User: My starting design is a nanobody against a HicB-like antitoxin domain protein. How does it sit?

Target: MFIPAALHKDEHSAYGVTIPDLPGCFSCGDTVEEAVANARSAAYMHIDGMIEDGGFKNLAVSSIADLSQEPDYHGATWVMIEIDPAKISRQQIRFNVSWPQYLLDRVDEYTSANHETRSGFLAKAALLTMNQA

Nanobody: QVQLQESGGGLVQAGGSLRLSCTASGRTSSIAAMGWFRQAPGKEREFVATVIWFAPYTDYADSVKGRFTISRDNAKNTVYLQMNSLKPEDTAVYYCAAGLGYFGGGRFLEFYWGQGTQVTVSS

Predicted structure:
């Protein structure tokens, strides 16, 4: 899916980016390409924060035609940022794993002691591992 | 490669005021937001305030709204935090932060920290 982003540049500044459909989401870059890449990263992190806080239902997409009429966006250059719906979906997906029995027994002992589920443990471990780098 | 230098911390009585400053140096051309965090002894670092470098947008933690005001001087690469009506619970090390993006709730994209400045509010 694609969402509109307003690109701003003064003569002596970097490119600033505002995402109208994600209020409070801002980024910048030295080039248009950097600014858009940073805006895309900020958008995913903003949506993750909204989901974590329990306020995210779905991503609304405004039209540039309507947005360009607003005084706050006068003179902006518009770009479309691609958002992968799978990266923001909270849909439950089932998958199968094959583990050595000793590992599953250890995980079951841990999750029981900590009042967690296998699914919750796996999701937590995946997030921790992906965020270490 | 951004360096942040805080100043203006100190000791003040409850109800008093302080003004913190933070100046950015190095590769400052791509800063989208600057702001402040604080860490009290035995507590996690928490968001205080931020200002966007290219838009008239500010954000504040609920605990400081109406008492603290953040402002910026782009020509000096400096952000200021005016702290009024200070309380003992405002006692903390205050850290400046700068980032390439801001996405709400005190969350920055690719950010740098200052060394911190101590603020102590006596009762």
């Amino acid at each position: 899916m694609f969402i509109p982003a307003a690109l701003h540049k003064d003569e002596h500044s970097a490119y600033g980016v505002t995402i109208p459909d994600l209020p409070g989401c801002f980024s910048c870059g030295d080039t248009v390409e950097e600014a858009v890449a940073n805006a895309r990263s900020a958008a995913y992190m903003h949506i993750d924060g909204m989901i974590e806080d329990g306020g995210f239902k779905n991503l609304a997409v405004s039209s540039i035609a309507d947005l360009s009429q607003e005084p706050d966006y006068h003179g902006a250059t518009w770009v479309m940022i691609e958002i992968d719906p799978a990266k923001i979906s909270r849909q439950q997906i089932r998958f199968n794993v094959s583990w050595p029995q000793y590992l599953l027994d250890r995980v079951d002992e841990y999750t029981s002691a900590n009042h967690e589920t296998r699914s919750g443990f796996l999701a937590k471990a995946a997030l921790l591992t992906m965020n270490q780098a | 490669q951004v360096q942040l230098q805080e100043s203006g911390g100190g000791l003040v009585q409850a109800g008093g005021s302080l003004r913190l400053s933070c100046t950015a140096s190095g590769r400052t051309s791509s800063i989208a937001a600057m702001g402040w965090f604080r860490q009290a002894p035995g507590k996690e670092r928490e968001f205080v305030a931020t200002v966007i470098w290219f838009a008239p947008y500010t954000d504040y933690a609920d605990s400081v709204k109406g008492r603290f005001t953040i402002s910026r001087d782009n020509a000096k690469n400096t952000v200021y935090l005016q702290m009024n009506s200070l309380k003992p619970e405002d006692t903390a090390v205050y850290y400046c932060a700068a980032g390439l993006g801001y996405f709400g709730g005190g969350r920055f994209l690719e950010f740098y920290w200052g060394q911190g400045t101590q603020v102590t509010v006596s009762s």

Reply: All structures and binding effects here are model predictions, so experiments might disagree. Numbering is sequential along each chain, with no antibody scheme.

In CDR3, Leu100, Tyr102 and Gly104 form backbone hydrogen bonds with target Cys28, Phe26 and Gly24, while Phe103, Arg107 and Leu109 rest against a target helix. CDR2 gathers around target Phe26, and CDR1 reaches target Asp30. Each mutant is built on and compared with the reference, the best design so far.

User: Binder Ser29 hydrogen-bonds to target Asp30, and binder Gly101 grazes target Phe26 and Ser27. Classify S29G with G101E: stronger, weaker or unchanged.

Reply: Far weaker, as predicted, with no reliable pose. Glutamate may crowd the backbone pairing, though losing the serine hydroxyl could also matter.

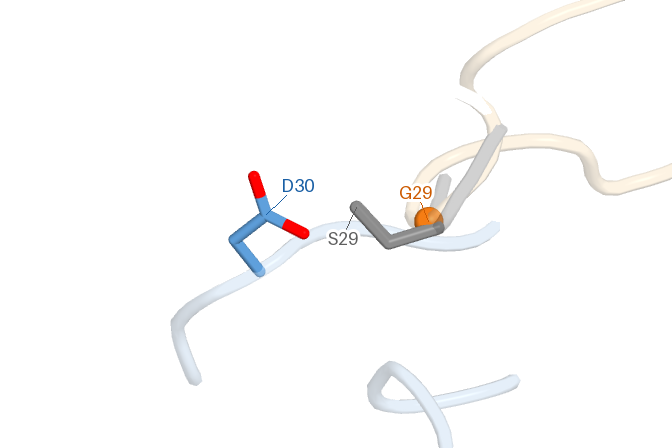
S29G overlaid on the reference pose near target Asp30, with the old side chain gray, the new orange and target residues blue. These views use one predicted model apiece and draw its polar contacts as dashes; a bond that most other predictions lack is treated as absent in the text.

User: Binder Ile52 and Phe54 both touch target Phe26, and Phe54 also covers target Gly16, Val17 and Ser27. Say whether I52L with F54K raises binding.

Reply: It doesn't; predicted binding falls sharply, and placement becomes uncertain. Lysine's charge may suit this largely nonpolar patch poorly.

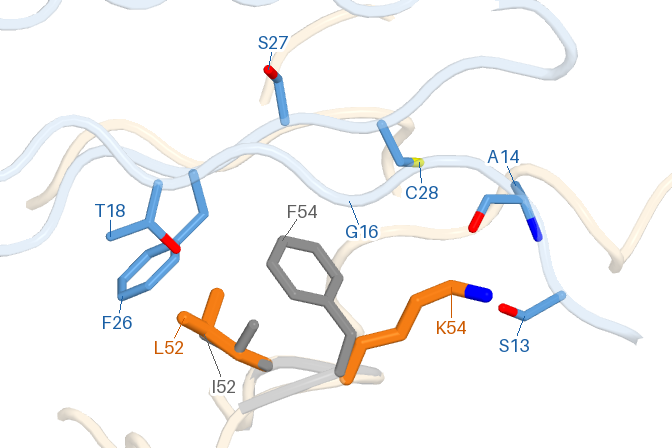
I52L and F54K overlaid near target Gly16, Phe26 and Ser27.

User: Binder Ser30 hydrogen-bonds to target Asp30, and binder Arg107 lies against target Gly49. Does S30E with R107P improve affinity?

Reply: No, predicted affinity drops steeply, leaving no dependable contacts. Glutamate might repel Asp30, and proline might distort CDR3.

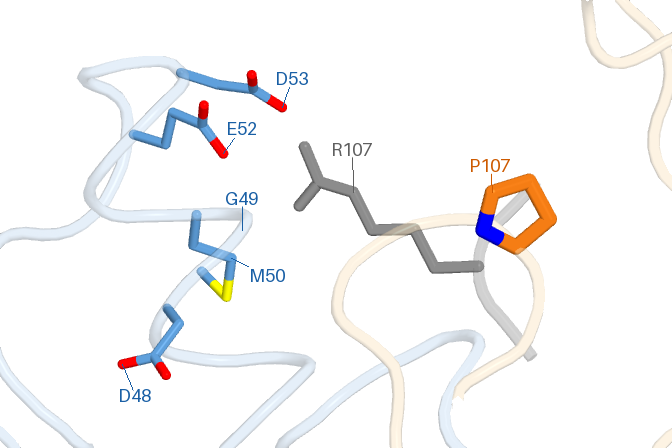
R107P overlaid near target Gly49, Glu52 and Asp53.

User: Binder Ile52 meets target Phe26, which binder Gly101 only brushes, and binder Glu110 has no stable contact. Would a mutant with I52L, G101L and E110P improve on the reference?

Reply: No, a large predicted setback, without a trustworthy pose. Added bulk or a rigid proline could disturb CDR3's shape.

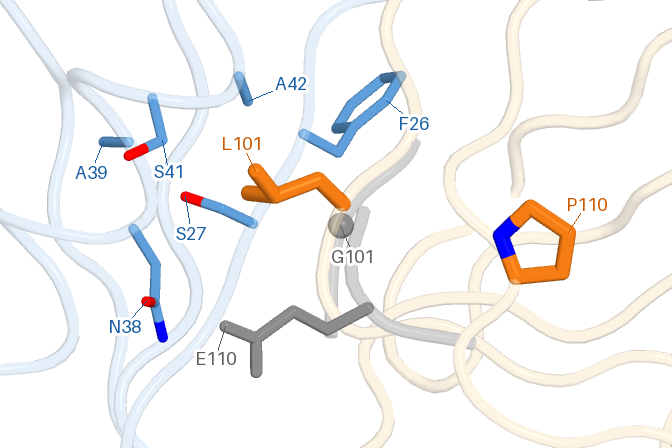
G101L and E110P overlaid near target Phe26, Ser27 and Asn38.

User: Binder Ser30 bonds to target Asp30, while binder Phe54 and Tyr57 flank target Phe26. Gain, loss or no change from S30D, F54V and Y57L?

Reply: A large computed loss, with no clear placement. Removing two aromatic rings probably thins the packing, and the new aspartate may repel Asp30.

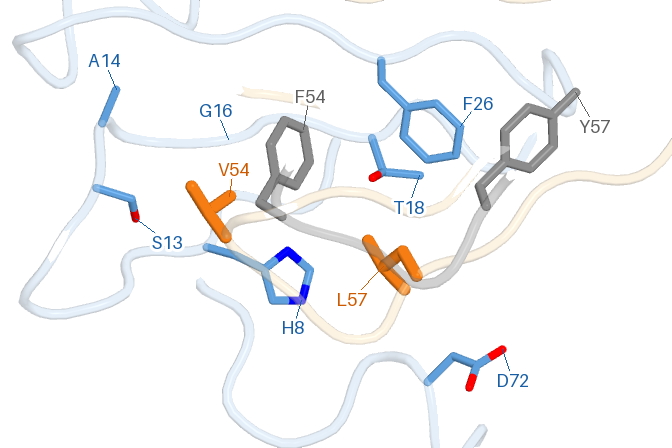
F54V and Y57L near target Gly16, Thr18 and Phe26.

User: Binder Phe54 covers the patch around target Gly16, and binder Leu100 pairs with target Cys28. Can I order F54H with L100N without losing binding?

Reply: No, binding is expected to drop, and the pose is uncertain. Asparagine can make the same backbone bond, so lost hydrophobicity at either position is a possible cause.

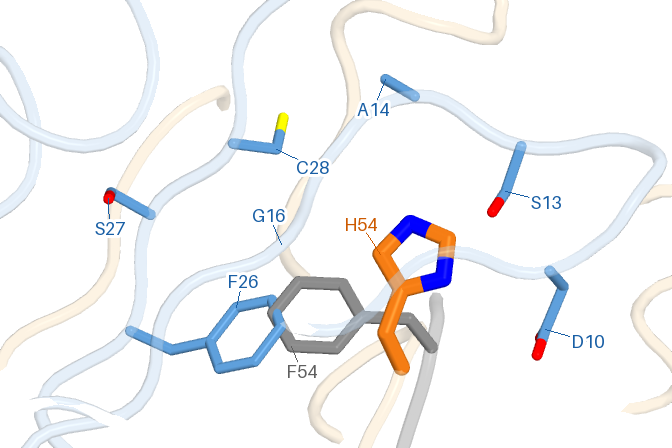
F54H near target Ser13, Gly16 and Phe26.

User: Binder Phe54 and, faintly, Gly101 touch target Phe26 and Ser27; binder Arg107 meets target Gly49. Is a mutant with F54Y, G101S and R107Y stronger, weaker or unchanged?

Reply: Far weaker in the prediction. No convincing pose emerges, so contacts cannot explain the loss.

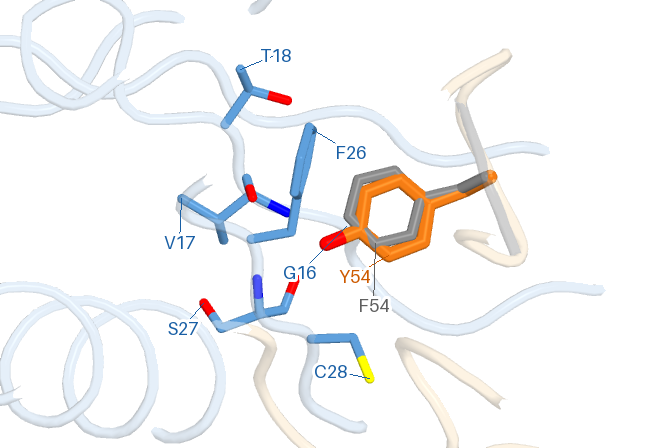
F54Y overlaid near target Gly16, Val17 and Phe26.

User: Binder Leu100 pairs with target Cys28, and binder Leu109 leans on target Asn38 and Ser41. Say whether L100I with L109M raises binding.

Reply: It does in the prediction, making this the reference. Both residues keep those contacts. Branched isoleucine may favor an extended backbone, or flexible methionine may fit the helix better, but their effects cannot be separated.

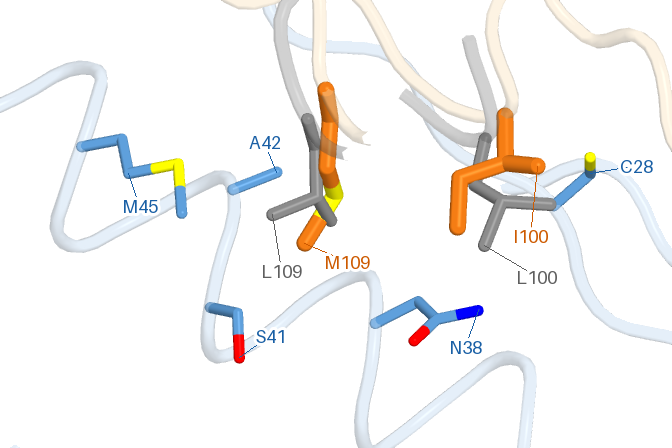
L100I and L109M near target Cys28, Asn38 and Ser41.

User: Binder Ser29 now shares a backbone hydrogen bond with target Ala14, as binder Ile100 does with target Cys28. Does S29D with I100V improve affinity?

Reply: No, modelled affinity falls greatly, with no secure pose. Aspartate may be unwelcome near target Asp30, and valine offers less packing surface.

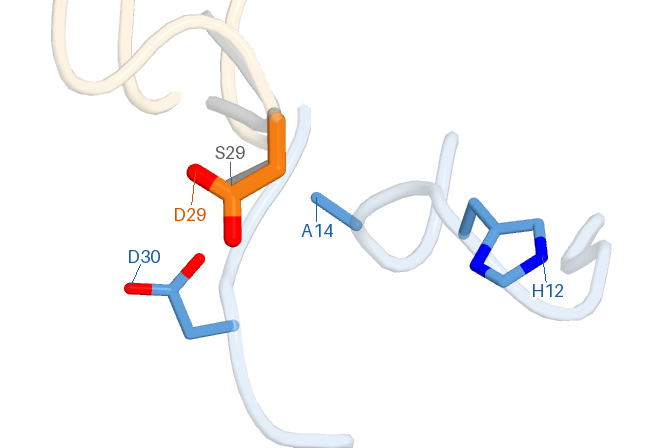
S29D overlaid near target His12, Ala14 and Asp30.

User: Binder Ser30 bonds to target Asp30, and binder Tyr57 covers target Gly24 and Phe26. Would S30Y with Y57S improve on the reference?

Reply: No, a major predicted setback, with placement unresolved. Tyrosine may crowd CDR1, while serine could leave Phe26 less covered.

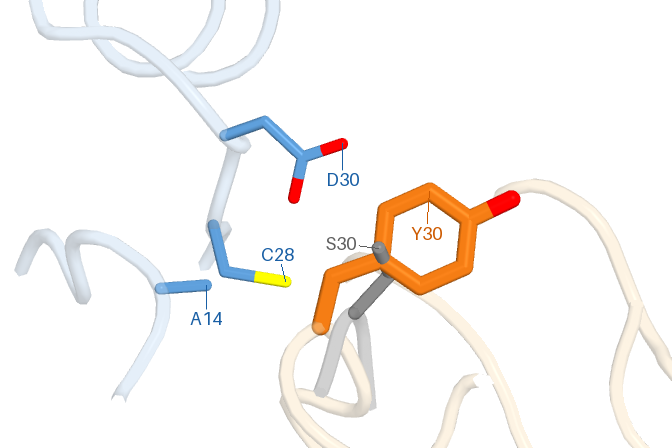
S30Y near target Ala14, Cys28 and Asp30.

User: Binder Phe54 now also reaches target His8, binder Gly101 skims target Phe26 and Ser27, and binder Gly104 pairs with target Gly24. Gain, loss or no change from F54L, G101F and G104N?

Reply: A heavy predicted loss, without reliable contacts. One possibility is that a ring cannot fit at position 101.

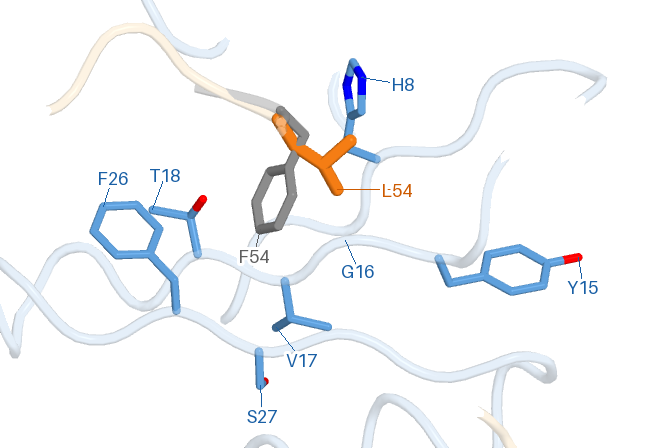
F54L overlaid near target His8, Gly16 and Phe26.

User: Binder Tyr102 pairs with target Phe26, and binder Phe103 sits against target Met45 and His46. Can I order Y102L with F103R and expect binding to hold?

Reply: No, predicted binding drops sharply, and no pose is dependable. Arginine may bring charge into a hydrophobic contact, and the tyrosine ring may also be missed.

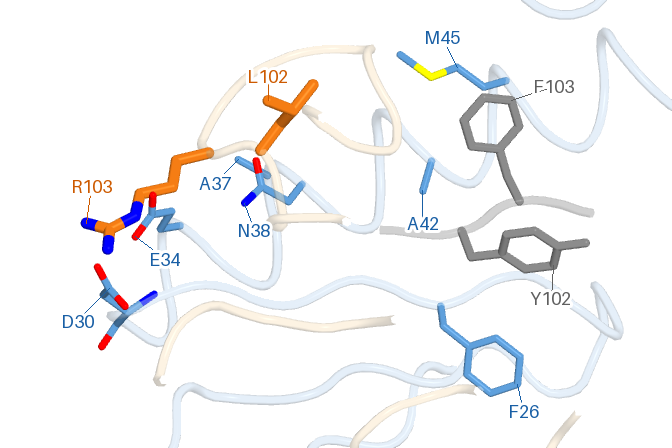
Y102L and F103R overlaid near target Phe26, Ala42 and Met45.

User: Binder Ile31 grazes target Cys28, binder Phe54 covers the target's Gly16 patch, and binder Gly104 bonds to target Gly24. Classify I31K, F54H and G104Y together: stronger, weaker or unchanged.

Reply: Stronger in the prediction, so this becomes the reference. Binder Tyr104 lies along target His46, Gly49, Met50 and Asp53, hydrogen-bonding to Asp53 and, through its backbone, His46. Binder His54 bonds to target Ser13 and Ala14, while Lys31 still only grazes the target.

The pose shifts: binder Ala55 and Tyr102 pack against target Phe26, binder Arg107 trades target Gly49 for a salt bridge with Glu52, and binder Ser30 releases target Asp30. Tyrosine's broad helix contact plausibly helps, though no substitution is isolated.

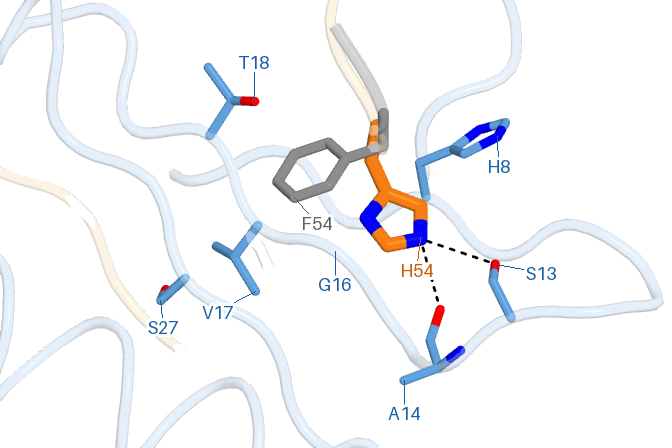
F54H near target Ser13, Ala14 and Gly16.

User: Binder Ala55 touches target Phe26, binder Tyr104 lines the helix, and binder Met109 meets target Asn38, Ser41, Ala42 and Met45. Say whether A55R, Y104S and M109L raise binding.

Reply: They don't; computed binding is much lower. Leu109 keeps methionine's contacts, but Ser104 has no stable partner and Arg55 moves to target Thr18. The pose shifts, breaking the backbone bonds to target Cys28 and Phe26. Losing tyrosine or accommodating arginine seems the likeliest cause.

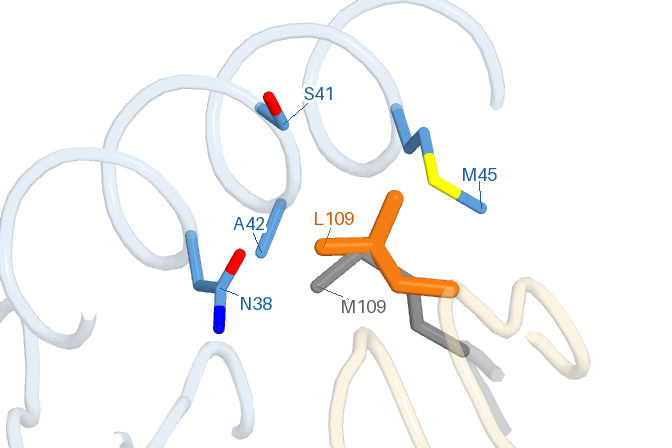
M109L near target Asn38, Ser41, Ala42 and Met45.

User: Binder Met109 has those same helix contacts in the reference, while binder Phe111 has no lasting target contact. Does M109L with F111L improve affinity?

Reply: Yes, predicted affinity improves, and this is the new reference. Leu109 touches only target Met45, and Leu111 stays off the interface. Binder His54 exchanges its bond to target Ala14 for one to Val17's backbone and gains packing on target Phe26, which binder Tyr102 loses. The local contacts don't explain the gain, which may be indirect.

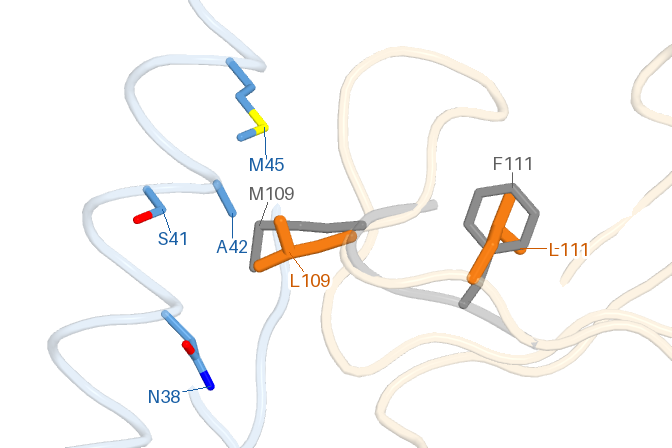
M109L and F111L with target Asn38, Ser41, Ala42 and Met45.

User: Binder Ala32 rests on target Ser27 and Cys28, binder His54 bonds to target Val17, and binder Gly101 brushes target Phe26 and Ser27. Would A32S, H54I and G101S improve on the reference?

Reply: No, a predicted setback. Ser32 and Ile54 preserve the packing, and Ser101 adds a hydrogen bond to target Ser27, but the Val17 bond disappears. That loss, or giving up glycine's flexibility, may outweigh the new contact.

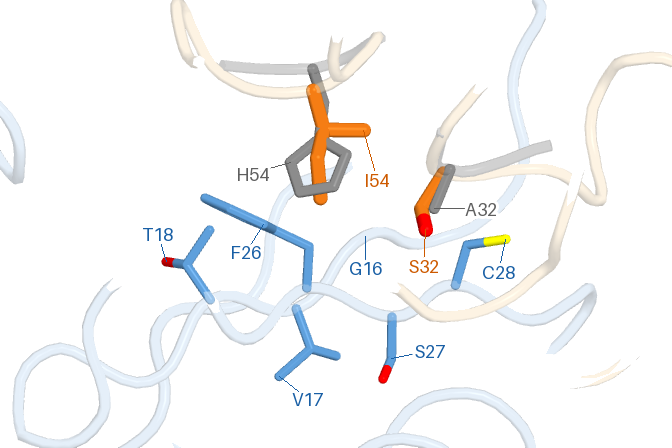
H54I and A32S near target Val17, Phe26 and Cys28, with the reference laid onto the mutant's pose.

User: Which design comes out best overall?

Reply: The one carrying I31K, F54H, L100I, G104Y and F111L, with position 109 back to leucine. It is predicted to bind far better than the start, with moderate confidence in its interface.

Final sequence: QVQLQESGGGLVQAGGSLRLSCTASGRTSSKAAMGWFRQAPGKEREFVATVIWHAPYTDYADSVKGRFTISRDNAKNTVYLQMNSLKPEDTAVYYCAAGIGYFYGGRFLELYWGQGTQVTVSS

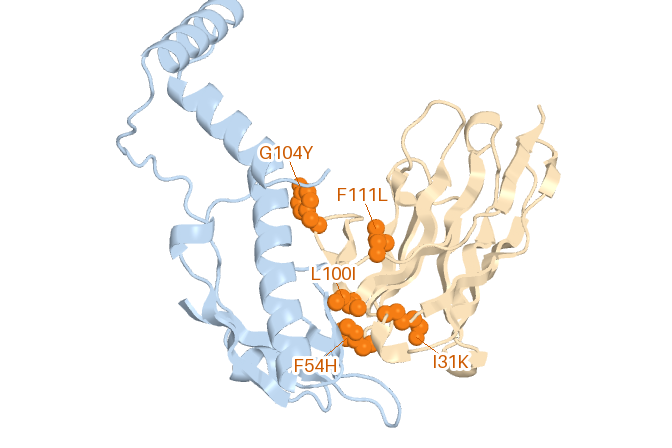
The final complex, with the target pale blue, the binder pale orange and side chains differing from the start as orange spheres.

User: What does this target want from a binder?

Reply: The predictions favor backbone pairing from binder Ile100 and Tyr102 to target Cys28 and Phe26, with glycine between them. Along the target helix, they favor hydrophobic Phe103 and Leu109 against target Met45, a ring and hydroxyl at 104 reaching target Asp53, and positive Arg107 beside target Glu52. Around target Phe26, they favor packing from binder Ile52, Ala55 and Tyr57, plus a ring at 54 that can also hydrogen-bond, as histidine does. Binder Arg27 and Ser29 complement target Asp30 with a salt bridge and a hydrogen bond.

They disfavor acidic residues at binder 29 or 30, replacing Gly101, and removing the aromatic rings at 57 or 102 to 104. Every mutant combines substitutions, so these individual preferences remain inferences.